# Reading a nanobody interface on an NlpC/P60 domain

A loop methionine, accompanied by a tyrosine and a phenylalanine, marked out this site on the NlpC/P60 domain-containing protein from Priestia koreensis. The binder was a nanobody, numbered here sequentially, as is the target. All structures and effects on binding came from computation, not experiment.

Target sequence: MSTETLKNLGSPVPVSDMQPGDLVFFDTYKKDGHVGIYAGNGKFLECQGKTGVYIADMSKGYFQRKFNGRVRRI

Starting nanobody: EVQLVESGGGLVQAGGSLGLSCSASGLNFRFNVLGWYRQAPGKQREFVARIEYDGTTNYADTVKGRFTISRDNAKNTVYLQMNSLKPEDTAVYYCSSRFGRDLHYWGQGTLVTVSS

Structure prediction before any mutation:
Amino acid sequence: MSTETLKNLGSPVPVSDMQPGDLVFFDTYKKDGHVGIYAGNGKFLECQGKTGVYIADMSKGYFQRKFNGRVRRI
Amino acid sequence: EVQLVESGGGLVQAGGSLGLSCSASGLNFRFNVLGWYRQAPGKQREFVARIEYDGTTNYADTVKGRFTISRDNAKNTVYLQMNSLKPEDTAVYYCSSRFGRDLHYWGQGTLVTVSS
């Protein structure tokens, strides 16, 4: 399922109500170009190709700047 | 490292006004819920005011009409304007920042003393 399909999946969630398991979206190479699963404590899970699942930080740094405030709860 | 630093506390006479500010380093307030809490000696910390990232505000009943919370995301700062101060408002005031439901940051606090 593409990021274009995922960005409208489930229900919208305010960032203030975001919890582990919610989908989080980032403006990278394009609007909503990167998606992950919020893991709590400002962290989220992402896949990098076929190499595995990685934890990244969205509370500061690069992904904080790219986070666009879109949160979806499936 | 994330730090929240309050300023503006001090001694003020009852009926007076005082403005508090809180600035962050190491994080950006853009999507955070910001708040002010206070703790008087011998009491539990209590809610004072909260401002959502969309600007929606909420106040404790004891401060409604007297206190105003505001935010300036460009300056990474949250404010509390306190008017018509009463001796009962004497407390250490803490600013807070919350990201999502689960990531909380707190300042070290600033003392406000209201004399009669």

Initially, the binder's CDR3 covered target Met18 and the Tyr38 to Gly42 stretch, while CDR1 lay against target Gln64 to Gly69. Each mutant was made from the current lead and compared with it. Residues not labelled as the target's belong to the binder.

## CDR3 around target Met18 and Tyr38

The L27N and F99V changes seemed to hurt predicted binding. Phe99 had rested against target Met18, Gly42, Met58 and Phe67, whereas valine only grazed target Met18 and Tyr38. In CDR1, Asn27 met target Lys60 and Phe29 reached target Met58 and Phe67, but CDR2's Tyr53 let go of target Val15. Valine was probably too small for this greasy patch.

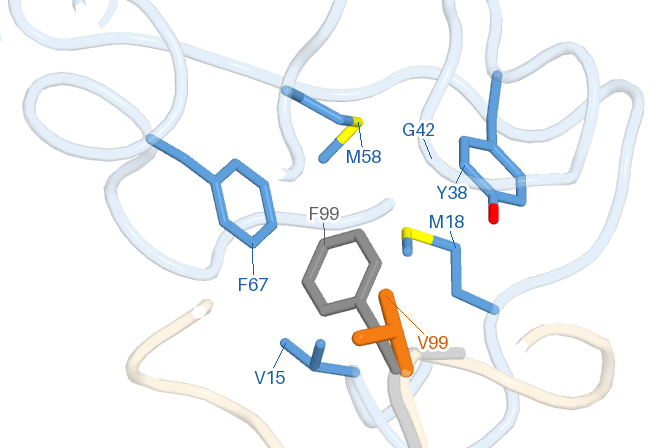
F99V near target Met18, Met58 and Phe67, with the old side chain gray, the new one orange and target residues blue. Each close-up shows one of several predicted models, with close polar atoms joined by dashes; the discussion ignores those that don't recur across predictions.

L103F with Y105H: a better binder by prediction, and the new lead. Leu103 had touched only target Asn41, and phenylalanine extended to target Gly42, where the lack of a side chain can let a ring lie flat. His105 gave up tyrosine's faint contact with target Ser59, and Asn28 lost a backbone hydrogen bond to target Gln64. The added coverage was the likelier benefit.

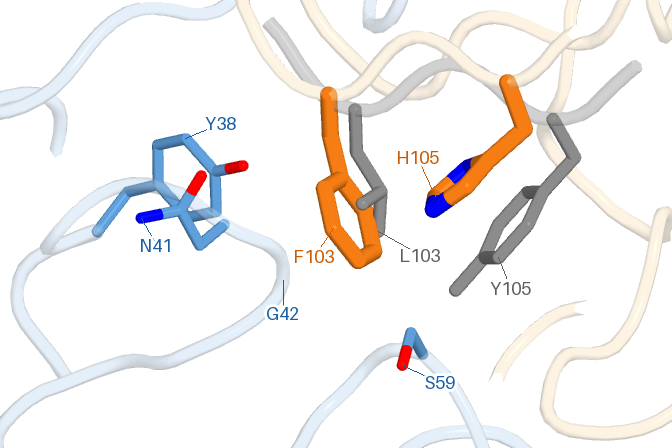
L103F and Y105H beside target Asn41, Gly42 and Ser59.

Predicted affinity after F99W and D102L was sharply reduced, and the complex could not be placed reliably. In the lead, Phe99 also touched target Tyr38, while Asp102 lay against target Gly40 and hydrogen-bonded to target Tyr38 and the target Asn41 backbone. Leucine cannot make those side-chain bonds, and tryptophan may have been too bulky.

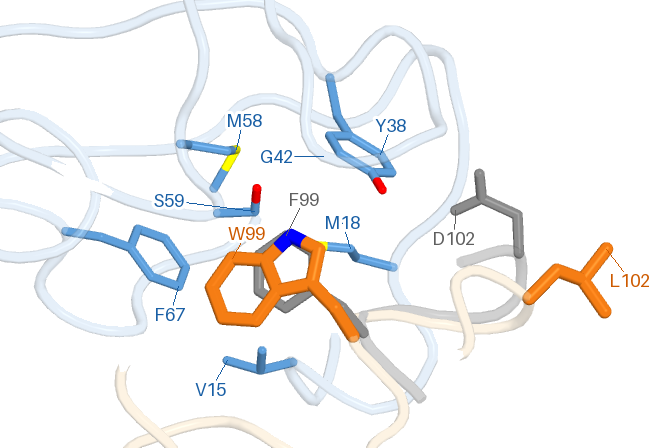
F99W and D102L with target Met18, Tyr38, Met58 and Phe67.

The G100L and D102F changes looked very damaging to predicted binding, again leaving no trustworthy pose. Gly100 had skimmed target Val15, Ser16 and Met18, so leucine may have lacked room. Phenylalanine also removed Asp102's hydrogen-bonding group, and either substitution could have been responsible.

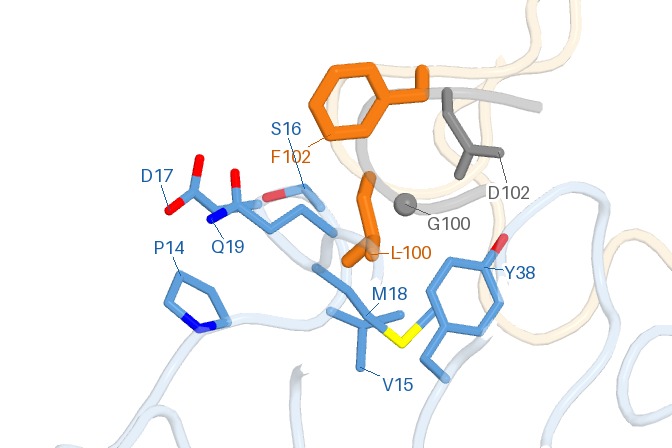
D102F and G100L, laid onto the lead's pose, near target Val15, Met18 and Tyr38.

E52N with D102T: a worse binder in the model. Position 52 only brushed target Ser16 either way, but Thr102 kept none of aspartate's hold on target Tyr38, Gly40 and Asn41. This suggested that polarity alone was insufficient, and that the carboxylate's reach and geometry mattered.

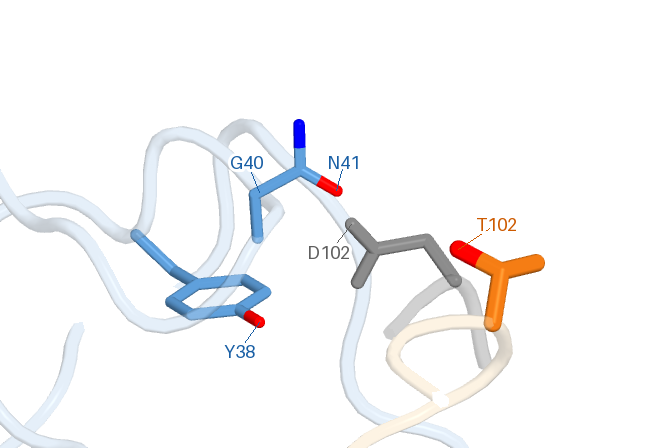
D102T opposite target Tyr38, Gly40 and Asn41.

Computed affinity after G26D and R101F was reduced. Phe101 kept the backbone-to-backbone hydrogen bond with target Met18 and still touched target Gln19, but lost arginine's salt bridge to target Asp17 and hydrogen bond to target Gln19. Asp102 also slipped off target Tyr38, and Val33 off target Ser16, while position 26 stayed peripheral. Arginine's polar contacts apparently outweighed any repulsion from nearby target Arg73.

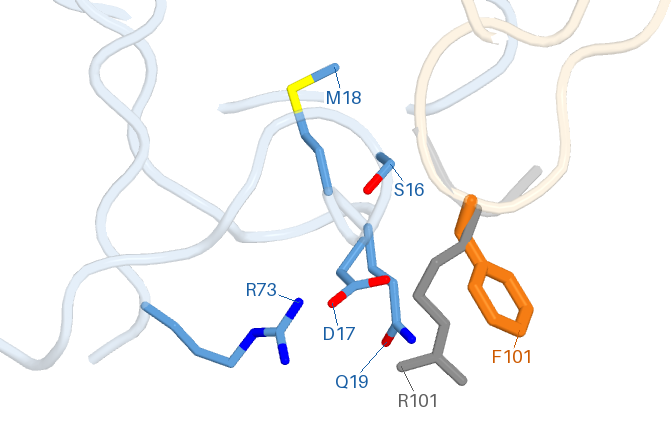
R101F among target Asp17, Met18, Gln19 and Arg73.

## The target Val15 patch and its neighbours

The Y53N and D102L changes seemed to hurt predicted binding badly. Tyr53 had leaned on target Val15, which the shorter asparagine scarcely reached, and Leu102 lost aspartate's contacts without forming any of its own. Arg30's hydrogen bond to the target Phe67 backbone also went. With separate parts of the interface disturbed, the blame could not be divided.

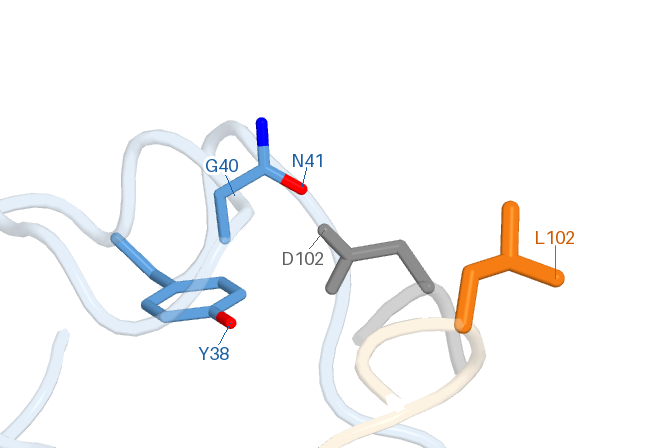
D102L near target Tyr38, Gly40 and Asn41.

F31L with V33T: a much worse binder computationally, with no dependable docking arrangement. In CDR1, Phe31 had spanned target Val15, Phe67, Asn68 and Gly69, and Val33 had touched target Ser16. Leucine offers less flat surface than a ring, which was a plausible cause, although threonine's added polarity could have contributed.

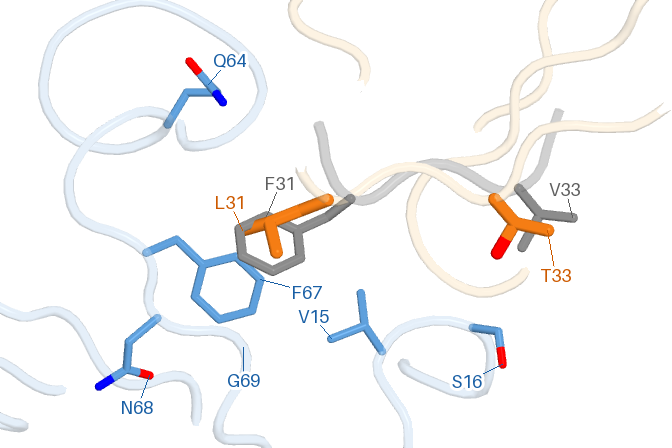
F31L and V33T by target Val15, Ser16, Phe67 and Gly69.

Modelled affinity after F99W and G100N fell steeply, and the binder's position became uncertain. Both substitutions added bulk where Phe99 and Gly100 had sat beside target Met18. Crowding was a reasonable guess, though tryptophan was never tested without a second substitution.

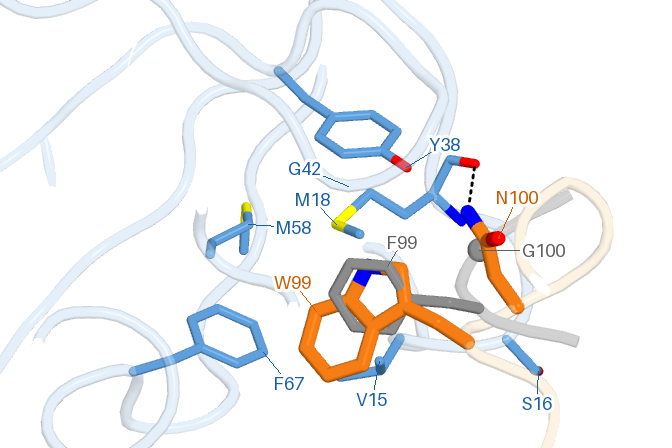
F99W and G100N around target Val15, Met18 and Tyr38.

## CDR1 along target Ser59 to Gln64, and the adjoining surface

The N28Q and G100A changes seemed to help predicted binding, and this mutant became the current lead. Gln28 kept the backbone pairing with target Ser59 and still touched target Gln64, though without asparagine's hydrogen bond to it. The longer side chain added contact with target Lys60 and a hydrogen bond to the target Gly61 backbone.

Meanwhile, Ala100 settled against target Met18 and Tyr38, suggesting space for a methyl group where larger residues had fared poorly. Phe31 lost touch with target Asn68, and Val33 with target Ser16. Either substitution could have supplied the gain.

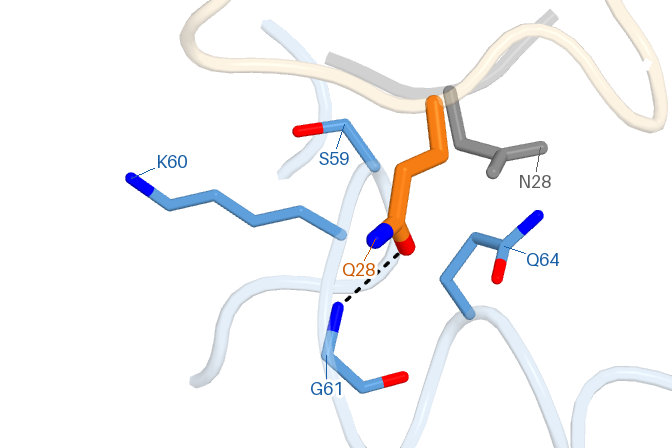
N28Q alongside target Ser59, Lys60, Gly61 and Gln64.

F31I with Y53L: a far weaker binder by prediction. Ile31 touched target Gln64 and Phe67 but no longer target Val15 or Gly69. Leu53 stayed on target Val15, yet lost tyrosine's hydrogen bond to that backbone and its contact with target Ser16. Gln28 also came away from target Ser59 to Gly61. Aliphatic side chains appeared to be poor replacements for these rings.

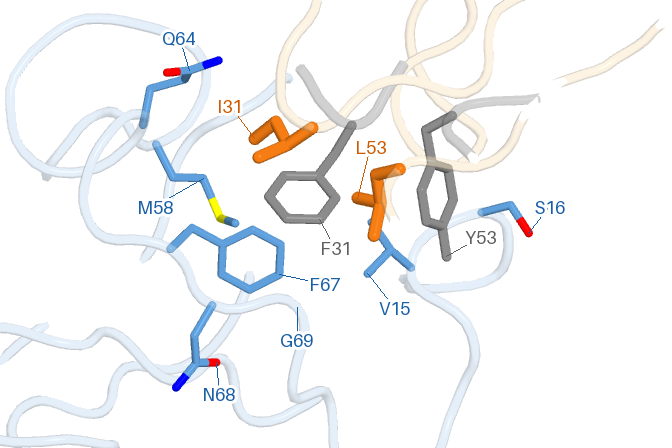
F31I and Y53L with target Val15, Ser16, Gln64 and Phe67.

Expected affinity after F99M and R101W was greatly reduced, and no credible pose emerged. Methionine replaced a rigid ring with a flexible chain in the hydrophobic patch, and tryptophan removed the charge that had paired with target Asp17. Both losses could have mattered.

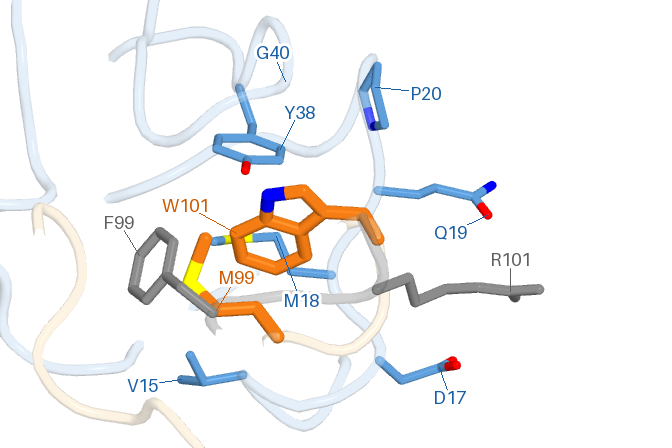
R101W and F99M, laid onto the lead's pose, near target Asp17, Met18 and Gln19.

## Aromatic contacts across the site

The Y53F and F103Y changes seemed to do essentially nothing to predicted binding, so the lead stayed. Phe53 still covered target Val15, without the hydrogen bond or the target Ser16 contact, and Tyr103 sat on target Asn41 and Gly42 as phenylalanine had. Gln28 gained a backbone hydrogen bond to target Gln64. Unless effects cancelled, the rings mattered more than the hydroxyls.

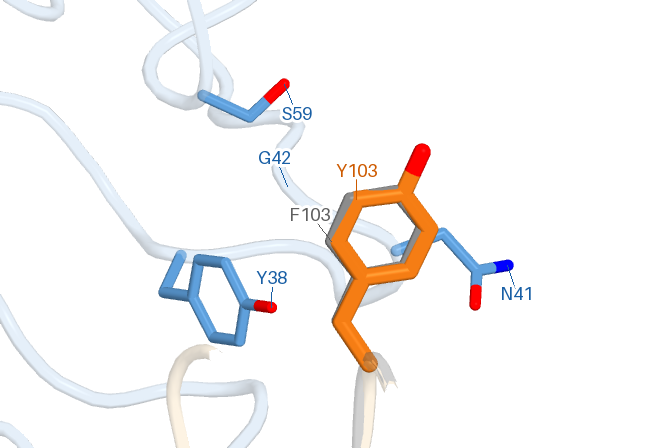
F103Y beside target Asn41 and Gly42.

G26T with F103D: a much poorer binder in the model. Thr26 remained at the fringe of target Ser59 and Lys60, while Asp103 lost the ring's contacts with target Asn41 and Gly42. Gln28 again released target Ser59 to Gly61. A short, charged side chain probably could not cover the surface at position 103, although threonine might also have disturbed CDR1.

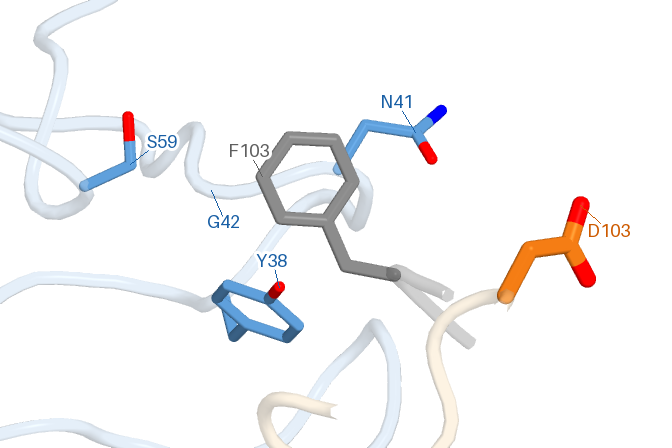
F103D opposite target Asn41 and Gly42.

Predicted affinity after R30G and F99Y was about unchanged, and neither substitution was kept. Gly30 lost arginine's hydrogen bonds to the backbone of target Gln64, Arg65 and Phe67, but Gln28 and Phe29 gained backbone bonds to target Gln64. Tyr99 kept target Met18, Met58 and Phe67, trading target Tyr38 and Gly42 for a hydrogen bond to the target Met58 backbone. Gains and losses may have balanced.

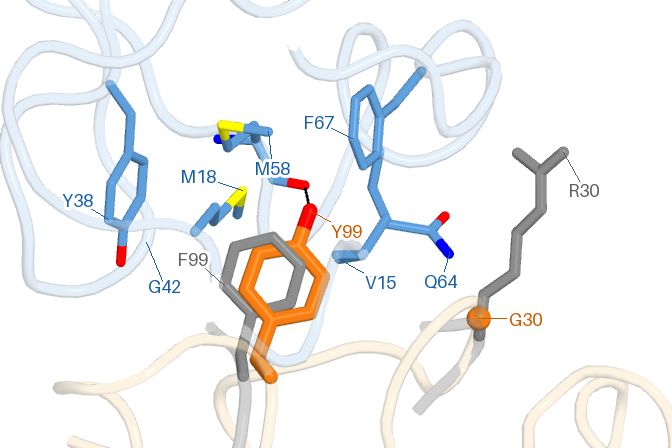
F99Y and R30G with target Met18, Met58, Gln64 and Phe67.

The V33W and Y53T changes appeared to hurt predicted binding severely. Trp33 made firmer contact with target Ser16 than valine had, but Thr53 abandoned target Val15 and Ser16. Phe99 gained target Val15 while losing target Tyr38 and Gly42, and Arg101 stopped leaning on target Met18. Losing the ring at 53, adding bulk at 33, or both may have unsettled CDR3.

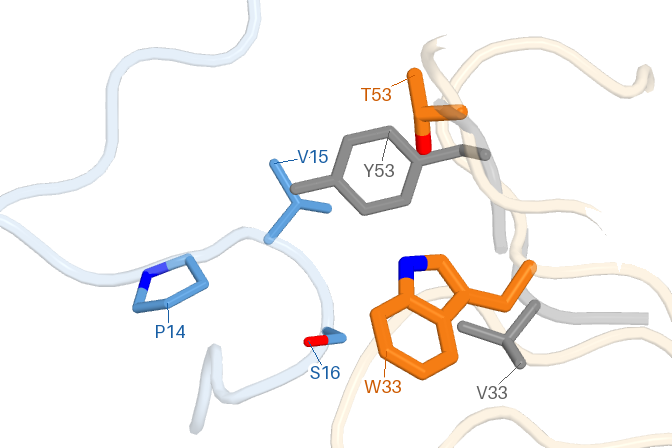
Y53T and V33W near target Pro14, Val15 and Ser16.

G26N with F31W: a better predicted binder, which took over as the lead. Trp31 retained target Val15, Phe67 and Gly69 and recovered target Asn68, while Asn26 only brushed target Lys60. Arg101 gained packing against target Gln19, although Gln28 lost its bond to target Gly61 and Arg30 left target Gln64. The broader ring was the likelier source of the gain, but it was not tested alone.

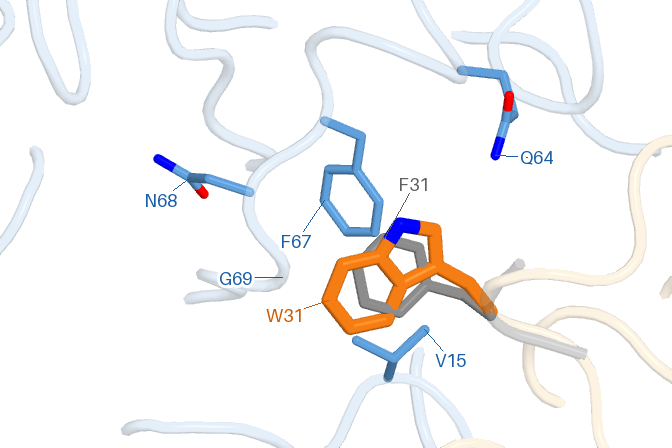
F31W against target Val15, Phe67, Asn68 and Gly69.

## The whole interface

That last mutant was the best overall, carrying G26N, N28Q, F31W, G100A, L103F and Y105H. It was predicted to bind far better than the starting nanobody, with a confidently modelled interface.

Final nanobody: EVQLVESGGGLVQAGGSLGLSCSASNLQFRWNVLGWYRQAPGKQREFVARIEYDGTTNYADTVKGRFTISRDNAKNTVYLQMNSLKPEDTAVYYCSSRFARDFHHWGQGTLVTVSS

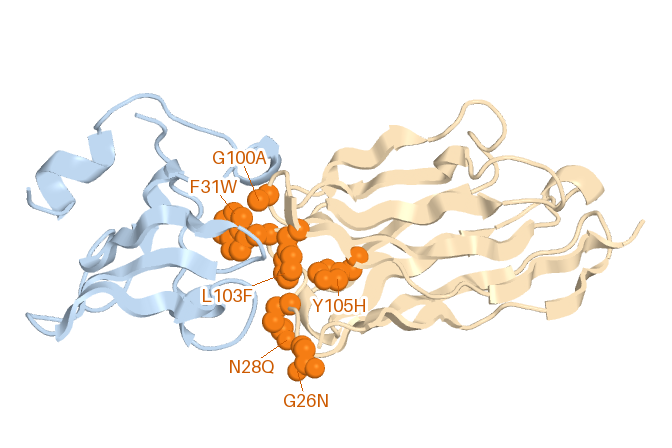
The final complex, with the target pale blue, the binder pale orange and side chains that differ from the start as orange spheres.

Substitutions always came in pairs, so preferences at single positions remained inferences. The predictions favored aromatic rings at four binder positions: tryptophan at 31 over target Val15 and Phe67 to Gly69, and phenylalanine or tyrosine at 53 on target Val15, at 99 by target Met18 and Met58, and at 103 over target Asn41 and Gly42.

Among those rings, they favored specific polar partners: Arg101 for target Asp17 and Gln19, Asp102 for target Tyr38 and the target Asn41 backbone, and Gln28 along target Ser59 to Gln64. Arg98, never varied, bonded to the target Ser16 backbone. Position 100 suited a small residue such as alanine.

The substitutions to avoid, by these predictions, were swapping any of the four rings for a non-aromatic side chain, putting tryptophan at 99 or anything larger than alanine at 100, and giving up the charged side chains at 101 and 102.